The target is a YlxQ family RNA-binding protein from Bacillales.

Target sequence: MKKQSNWESILGLAQRAGKIISGEELVVREIRRKKARLVLLAGDASENTKKKITDKAHYYKVPVVFVDNRASLGHAIGKEHRVTAAVLDEGFANKLIAILGQ

Starting nanobody, numbered sequentially along the chain: QVQLQESGGGLVAAGGSLRLSCAASGNSVLPNAMGWYRQAPGKERELVASITVIGNTNYADSVKGRFTISRDNAKNTVYLAMASLKPEDTAVYYCAAQHSIWAKKGLSPSGDADYWGQGTQVTVSS

Predicted starting complex, target first:
Amino acid sequence: MKKQSNWESILGLAQRAGKIISGEELVVREIRRKKARLVLLAGDASENTKKKITDKAHYYKVPVVFVDNRASLGHAIGKEHRVTAAVLDEGFANKLIAILGQ
Amino acid sequence: QVQLQESGGGLVAAGGSLRLSCAASGNSVLPNAMGWYRQAPGKERELVASITVIGNTNYADSVKGRFTISRDNAKNTVYLAMASLKPEDTAVYYCAAQHSIWAKKGLSPSGDADYWGQGTQVTVSS
């Protein structure tokens, strides 16, 4: 049984609260500024994008979670397609990590 | 939450090849680590191979050079290509998956993964 609605609902709330940014350049910037608390990546992102963002997040100790595709990630934040997004709020990030990471 | 379905096991002659598949379903979040454990009769379960969502692989020493793990993130499926099979490879092979917040972290040799398949028998005859 799928539990997509739990993480999608939390991500949607974070988006409405202004705590989500999306797009590769913005995500990398917020990782470097130590503002990103969780990074989401689409599984269908290019290998170059996956490596770039994962390496940067690892260096700054930011968790990364993969979702199946860019349509799923975009839909969760009220957009059509998004390859990557970052959660900027510790509370929302912790809730998502608890659901997605253990 | 996540359901794992193995396929591709069976009987094969020594020196032969098999390809195992394991499809994950149940939510749209990809497990960060997937792979295979095996358990022969009377032996402890051992990690055979693991692969992360970003492609980092790890193999047991006993299978290096003979087995190849790969992953298709779009299908949420992991594959184990097994070549040059030996009678000592005979075991039940279990697909396993673990959610981790660290994309580079693979499955643990201790076998504490979050989700397990039912297992598929691989038998290698002499």

Every structure and outcome here is a computed prediction, and none comes from an assay.

We begin with p.His99Leu in the binder's CDR3, and according to the prediction, this variant binds worse than the starting design. The change trades a polar ring for a hydrophobic branch. Neither molecule settles into a reliable position on the target, so we have no contacts to explain the difference. The starting design remains our template, the best design so far, on which each step builds.

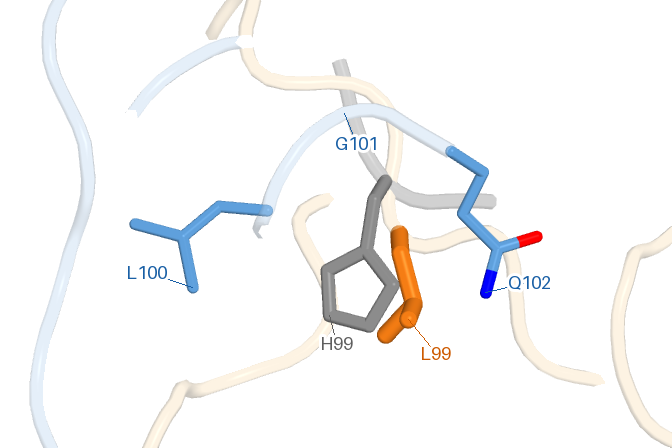
The p.His99Leu change near target Leu100, Gly101 and Gln102, with the old side chain gray, the new one orange and target residues blue. In every panel, a dashed line is a polar contact in that particular model; the discussion ignores those that don't recur across predictions.

Next is p.Val29Ile in CDR1, and this variant gains a great deal of predicted affinity. With valine we have no trustworthy complex. With isoleucine we do, and the new side chain nestles against target Trp7, Val67 and Leu100, a hydrophobic patch where helices meet a strand. The extra carbon probably fills that patch well enough to anchor the loop. This becomes the template.

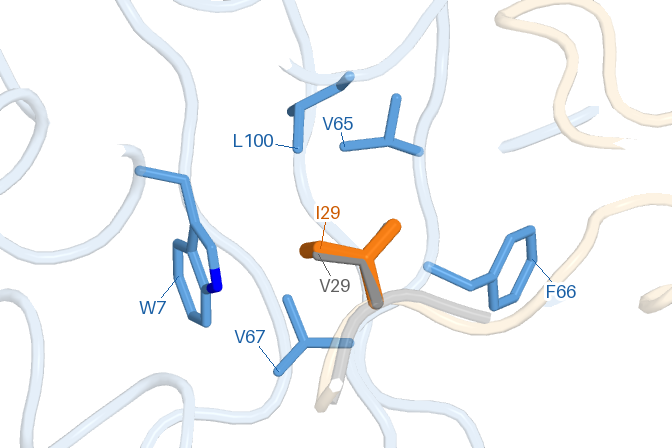
The p.Val29Ile change with target Trp7, Val65, Phe66, Val67 and Leu100.

The binder with p.His99Arg and p.Trp102Asp, both in CDR3, is predicted to underperform the template. Its histidine only grazes target Leu100 and Gln102, and the arginine lies against target Gly101. Its tryptophan rests on target Lys61 and Pro63, while the aspartate finds no lasting partner. Binder Ile29 picks up target Val65, but binder Ile101 loses its backbone hydrogen bond to target Val64. Removing the broad ring plausibly unsettles the loop, though the arginine may share the blame.

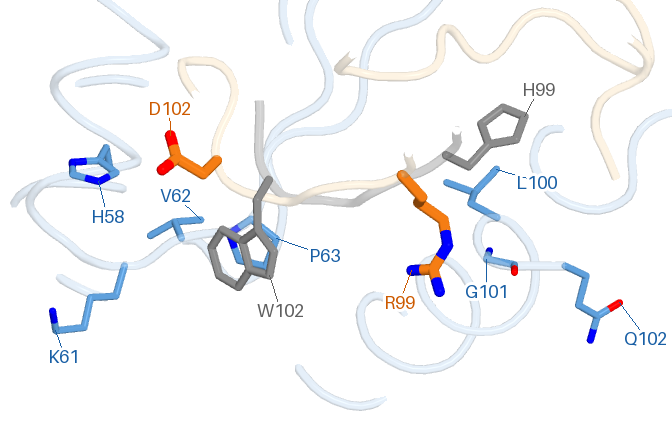
The p.His99Arg and p.Trp102Asp changes with target Lys61, Pro63, Leu100, Gly101 and Gln102.

Now take p.Leu30Glu in CDR1 with p.Ser100Glu in CDR3. The modeled complex suggests that the pair greatly loosens binding. In the template, binder Leu30 makes a backbone hydrogen bond with target Phe66 and lies along Phe66, Val67 and Asp68, while binder Ser100 just brushes target Val64 and Gln102. The variant cannot be placed with confidence. A carboxylate seems ill suited to a greasy site beside an aspartate, but we cannot separate the changes.

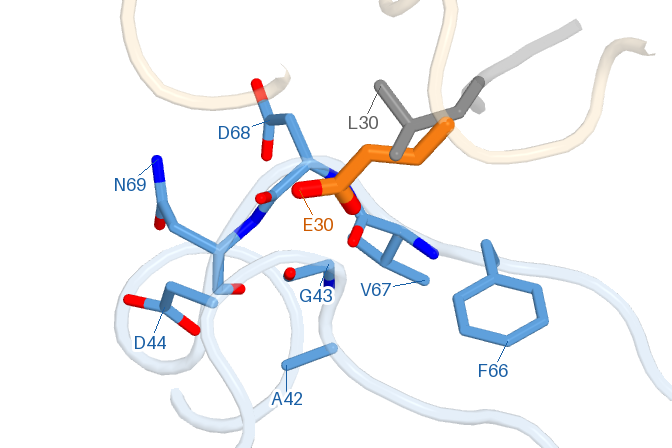
The p.Leu30Glu change, laid onto the earlier design's pose, with target Phe66, Val67 and Asp68.

For p.Leu30Met, p.Val53Leu and p.Ser100Leu, the computed call is binding much weaker than the template's. We have replaced the binder's leucine along the target strand, its CDR2 valine against target Phe66, and its lightly touching serine, and no dependable complex emerges. All the new residues are hydrophobic, so greasiness alone is evidently not enough. Shape may matter somewhere among these positions.

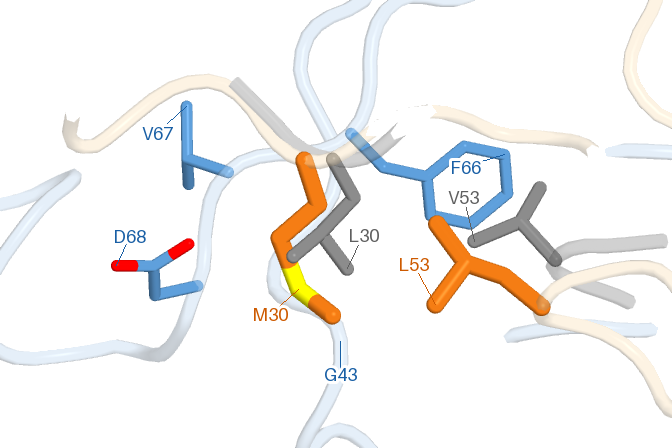
The p.Leu30Met and p.Val53Leu changes with target Gly43, Phe66, Val67 and Asp68.

Carrying p.Ser28Tyr and p.Ile54Gly, the binder is expected to attach far less firmly. In the template, its Ser28 pairs backbone to backbone with target Asp68, and its Ile54 in CDR2 leans on target Thr54 and Phe66. The variant has no convincing placement. Tyrosine may crowd the first site, and glycine leaves no side chain at the second. Either could be responsible.

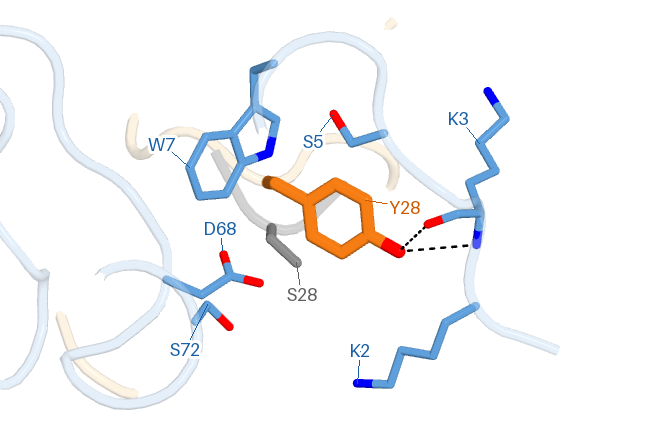
The p.Ser28Tyr change with target Trp7, Asp68 and Ser72.

The next step combines p.Thr52Ile, p.Ile54Glu and p.Asp114Asn, and according to the prediction, it binds better than the template. Binder positions 52 and 114 make no steady contact before or after. Binder Glu54 keeps touching target Thr54, but leaves Phe66 and sits near the like charge of target Asp55.

Around these changes, the interface adjusts. Binder Asn32 meets target Phe66, framework Asn73 hydrogen-bonds to the backbone of target Gly43, and binder Ile29 trades target Val67 for Val65. The benefit may come from that reseating, and no single change can claim it. All three go into the template.

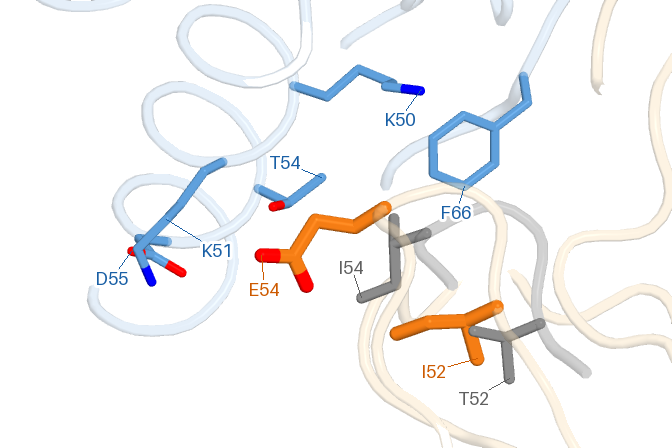
The p.Ile54Glu and p.Thr52Ile changes with target Lys50, Thr54, Asp55 and Phe66.

The variant with p.Gly26Lys and p.Ser28Asp, both in CDR1, gains predicted affinity. Binder position 26 has no stable contact either way. At 28, the serine by now hydrogen-bonds to target Trp7, whereas the aspartate simply rests against it. The aspartate keeps the backbone bond to target Asp68, but brings negative charge close to that residue and to target Glu8. Binder Ile29 regains target Val67, and binder Lys104 loses a hydrogen bond to target Thr54. These mixed contacts do not clearly explain the gain. Both changes carry forward.

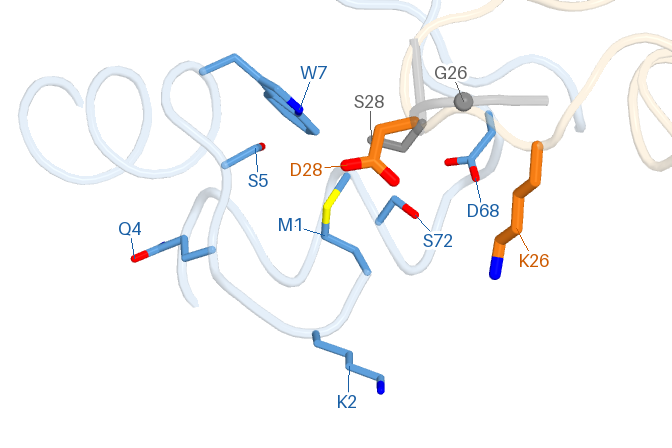
The p.Ser28Asp and p.Gly26Lys changes with target Ser5, Trp7 and Asp68.

The binder with p.Asn32Asp, p.Val53Ile and p.Lys104Asp is predicted to fall far short of the template. There, binder Asn32 and Val53 both touch target Phe66, and the valine's backbone hydrogen-bonds to target Lys50. Binder Lys104 stretches along the target helix bearing Thr54, Asp55 and His58, forming a salt bridge with Asp55. The variant yields no reliable complex. Turning that attraction into repulsion is a natural suspect, although the changes beside Phe66 could hurt too.

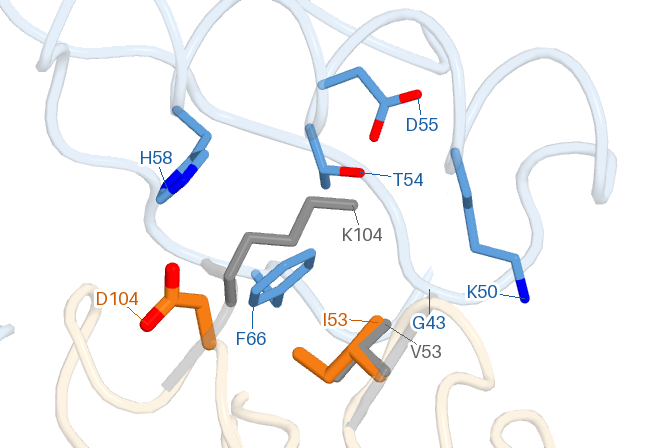
The p.Lys104Asp and p.Val53Ile changes, laid onto the earlier design's pose, with target Lys50, Thr54, Asp55, His58 and Phe66.

Now we make p.Asp28Ser and p.Gly106Leu, and the modeled complex suggests that they tighten binding. The binder's restored serine recovers its hydrogen bond to target Trp7, keeps the backbone bond to Asp68, and takes the negative charge away from target Glu8 and Asp68. Position 106, in CDR3, has no lasting contact as glycine or leucine. The serine offers the more visible explanation, but the leucine could act through the loop's shape. This is our new template.

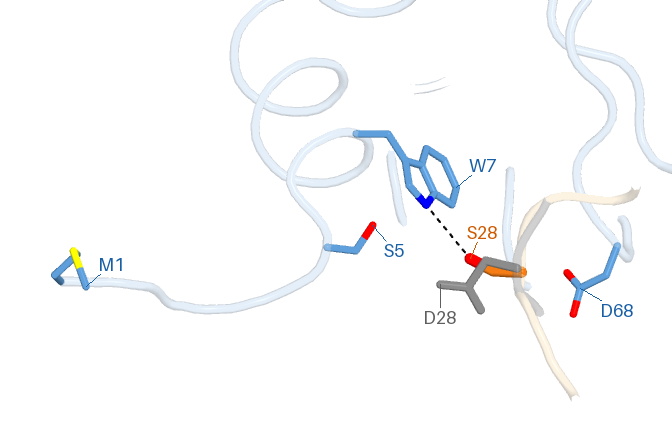
The p.Asp28Ser change with target Ser5, Trp7 and Asp68.

For p.Asn114Gln alone, the computed call is binding about unchanged. In the current template, this CDR3 asparagine hydrogen-bonds to the backbone of Gln102, the target's terminal residue. Glutamine carries the same amide one carbon farther out and makes no steady contact. That bond therefore seems to be worth little, and we keep the template.

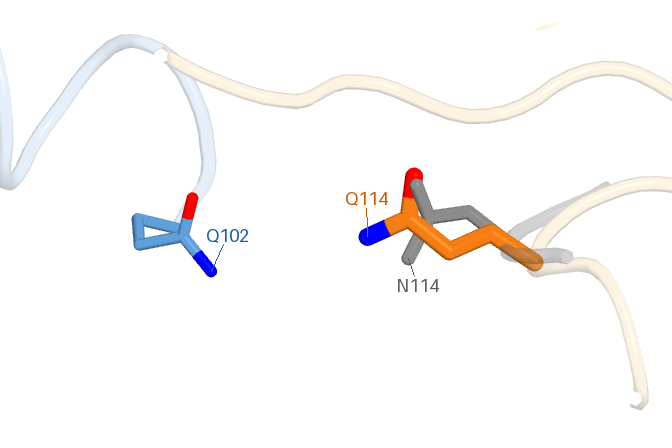
The p.Asn114Gln change with target Gln102.

Carrying p.Trp102Tyr and p.Asn114Glu, the binder is expected to hold on much less firmly. The tyrosine fails to keep the tryptophan's contact with target Lys61 and Pro63, the glutamate loses the bond to target Gln102, and the whole binder shifts. We have just seen that bond go at little cost, so suspicion falls on the smaller ring or on the added charge.

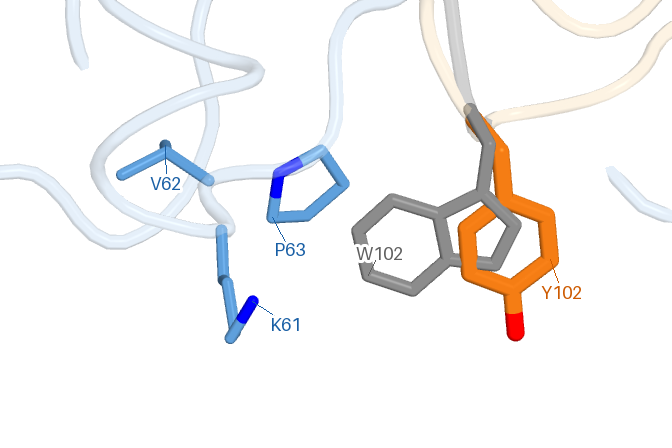
The p.Trp102Tyr change with target Lys61, Val62 and Pro63.

According to the prediction, p.Ala103Gln in CDR3 binds worse than the template. The alanine tucks its methyl group among target Thr54, Val64 and Phe66, and the glutamine holds none of those contacts. Binder Trp102 now reaches target Thr54 and His58, and binder Asn27 makes a backbone hydrogen bond to target Trp7. Meanwhile, binder Ser28 loses its bond to Trp7, and binder Asn32 leaves Phe66. The space appears too tight for a long polar side chain.

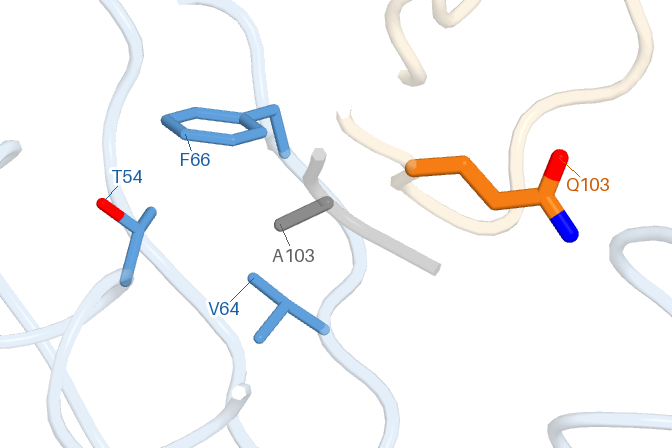
The p.Ala103Gln change with target Thr54, Val64 and Phe66.

The variant with p.Ser28Tyr and p.Tyr115Thr loses a great deal of predicted affinity. In the template, binder Ser28 hydrogen-bonds to target Trp7 and Asp68, while binder Tyr115 in CDR3 only skims target Gln102. The variant cannot be positioned reliably. Tyrosine at 28 has now appeared in two large losses, which suggests that it is too bulky, although each time it comes with another change.

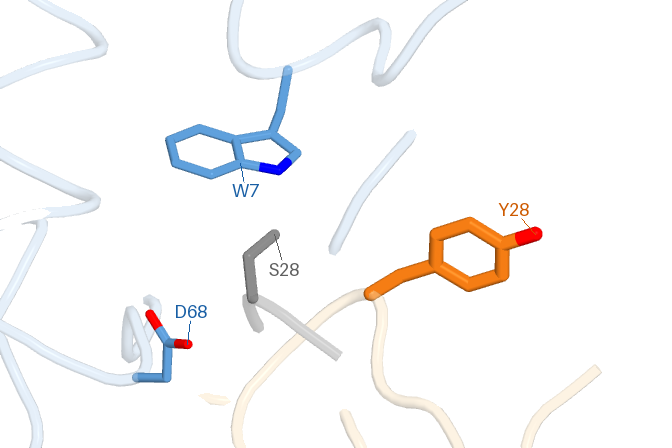
The p.Ser28Tyr change, laid onto the earlier design's pose, with target Trp7 and Asp68.

The binder with p.Asn32Ala is predicted to underperform the template by a wide margin. Its asparagine lies against target Phe66, and alanine no longer holds that contact. The effects spread: binder Ser28 loses its bond to target Trp7, and binder Asn73 its bond to target Gly43. New contacts from binder Asn27, His99 and Ser100, to target Trp7, Gly101 and Leu100 respectively, do not compensate. We can infer that this asparagine helps set how the whole binder sits.

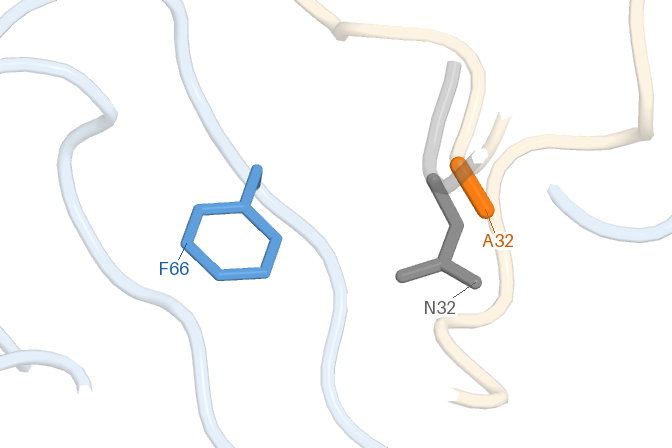
The p.Asn32Ala change with target Phe66.

With p.Leu30Ile, p.Glu54Ile and p.Ile101Val together, the modeled complex suggests looser binding. Binder position 30 keeps its contacts along the target strand. Position 101 still touches target Pro63 and Ile97 and pairs with the backbone of Val64. At binder position 54, isoleucine escapes the repulsion from target Asp55 but gives up a hydrogen bond that the template's glutamate makes to target Thr54. Contacts also lapse between binder Ser28 and target Trp7, binder Ile29 and target Val67, and binder Lys104 and target Thr54. Small losses may be adding up.

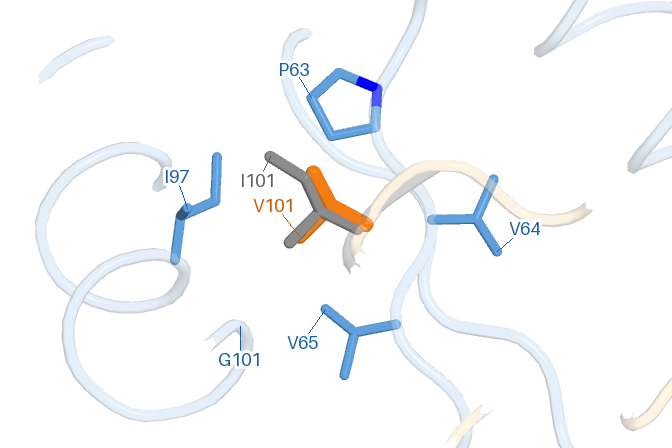
The p.Ile101Val change with target Pro63, Val64 and Ile97.

For p.Ser28Gly, the computed call is weakened binding. Glycine keeps the backbone bond to target Asp68, but has no hydroxyl to offer target Trp7. Since this change comes alone, it shows that the serine side chain contributes in the model, probably through that hydrogen bond and perhaps also by making the loop less flexible.

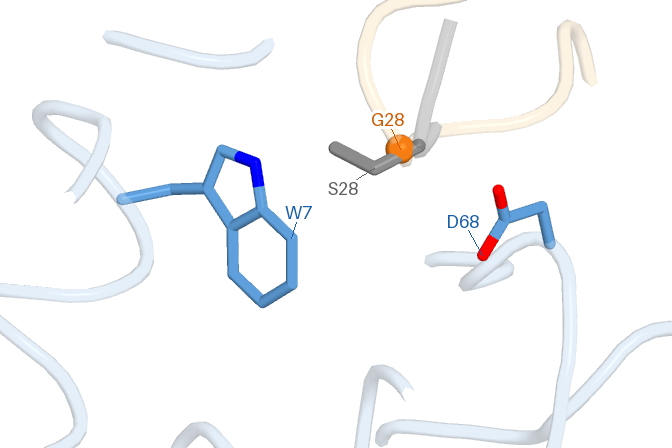
The p.Ser28Gly change with target Trp7 and Asp68.

Carrying p.Ile29Val and p.Glu54Ile, the binder is expected to attach less firmly. Its valine still reaches target Trp7 and Leu100, but falls short of Val65 and Val67. Its Ile54 touches target Lys50, Thr54 and Phe66, without the glutamate's hydrogen bond, and binder Lys104 slips off target Thr54. An underfilled patch at 29 agrees with what we saw earlier, though position 54 may contribute.

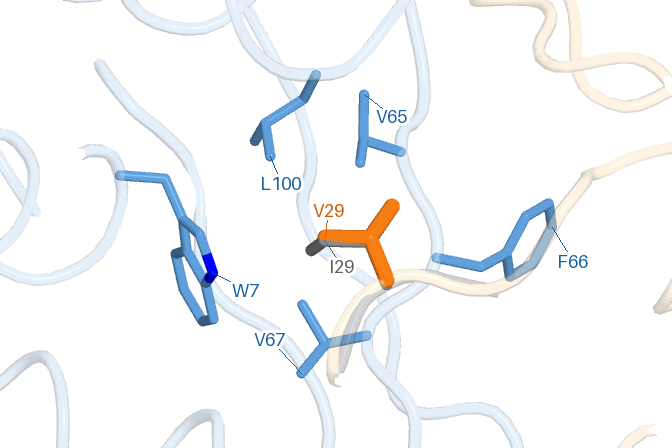
The p.Ile29Val change with target Trp7, Val65, Val67 and Leu100.

According to the prediction, p.Ile29Tyr binds far worse than the template. The binder's isoleucine fits among target Trp7, Val65, Val67 and Leu100, and with tyrosine no credible complex forms. So adding size helps only up to a point. Valine seems too small, and a rigid ring with a hydroxyl too large or too polar.

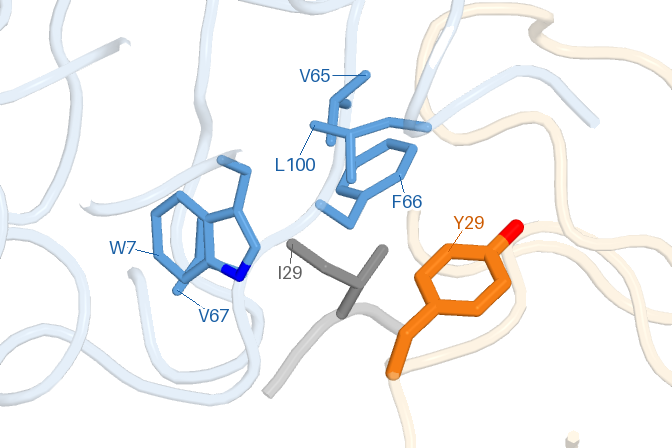
The p.Ile29Tyr change, laid onto the earlier design's pose, with target Trp7, Val65, Val67 and Leu100.

Our best design is therefore the template that comes out of the p.Asp28Ser and p.Gly106Leu step. Relative to the start, it carries p.Gly26Lys, p.Val29Ile, p.Thr52Ile, p.Ile54Glu, p.Gly106Leu and p.Asp114Asn. It is predicted to bind far better, with a confidently modeled interface.

Its sequence is: QVQLQESGGGLVAAGGSLRLSCAASKNSILPNAMGWYRQAPGKERELVASIIVEGNTNYADSVKGRFTISRDNAKNTVYLAMASLKPEDTAVYYCAAQHSIWAKKLLSPSGDANYWGQGTQVTVSS

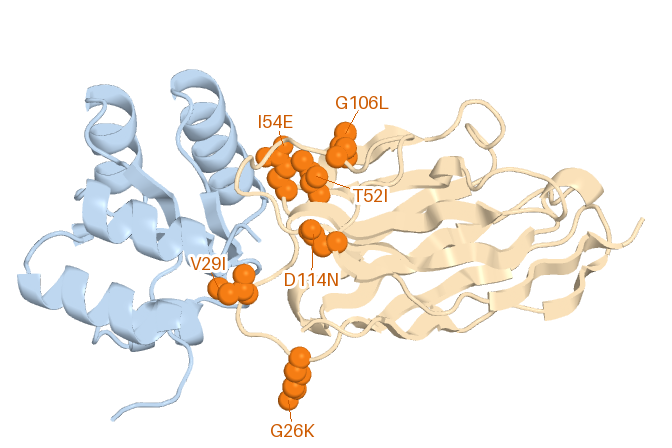
The whole final complex, with the target pale blue, the binder pale orange and side chains that differ from the start as orange spheres.

So what does this target want? The predictions favor a binder that grips the target strand from Val64 to Val67, and Asp68 just beyond it, with backbone hydrogen bonds from binder positions 28, 30 and 101. The clearest side-chain preferences come from changes made alone. Binder position 29 favors isoleucine for the hydrophobic patch by target Trp7, and 28 favors a small hydrogen-bonding serine. Around target Phe66, the binder does best with asparagine at 32 and a compact alanine at 103.

Combined changes give softer support to the rest. They favor keeping binder Leu30, Val53 and Ile101 as hydrophobic contacts, Trp102 as a broad ring over target Lys61 and Pro63, and Lys104 as a positive partner for target Asp55. Binder Glu54 hydrogen-bonds to target Thr54 and appears acceptable despite the nearby negative charge, while position 114 takes either amide.

The predictions argue against tyrosine at binder positions 28 and 29, against trimming 28 or 32, and against a long side chain at 103. More tentatively, they also argue against acidic residues at 30, 102 and 104.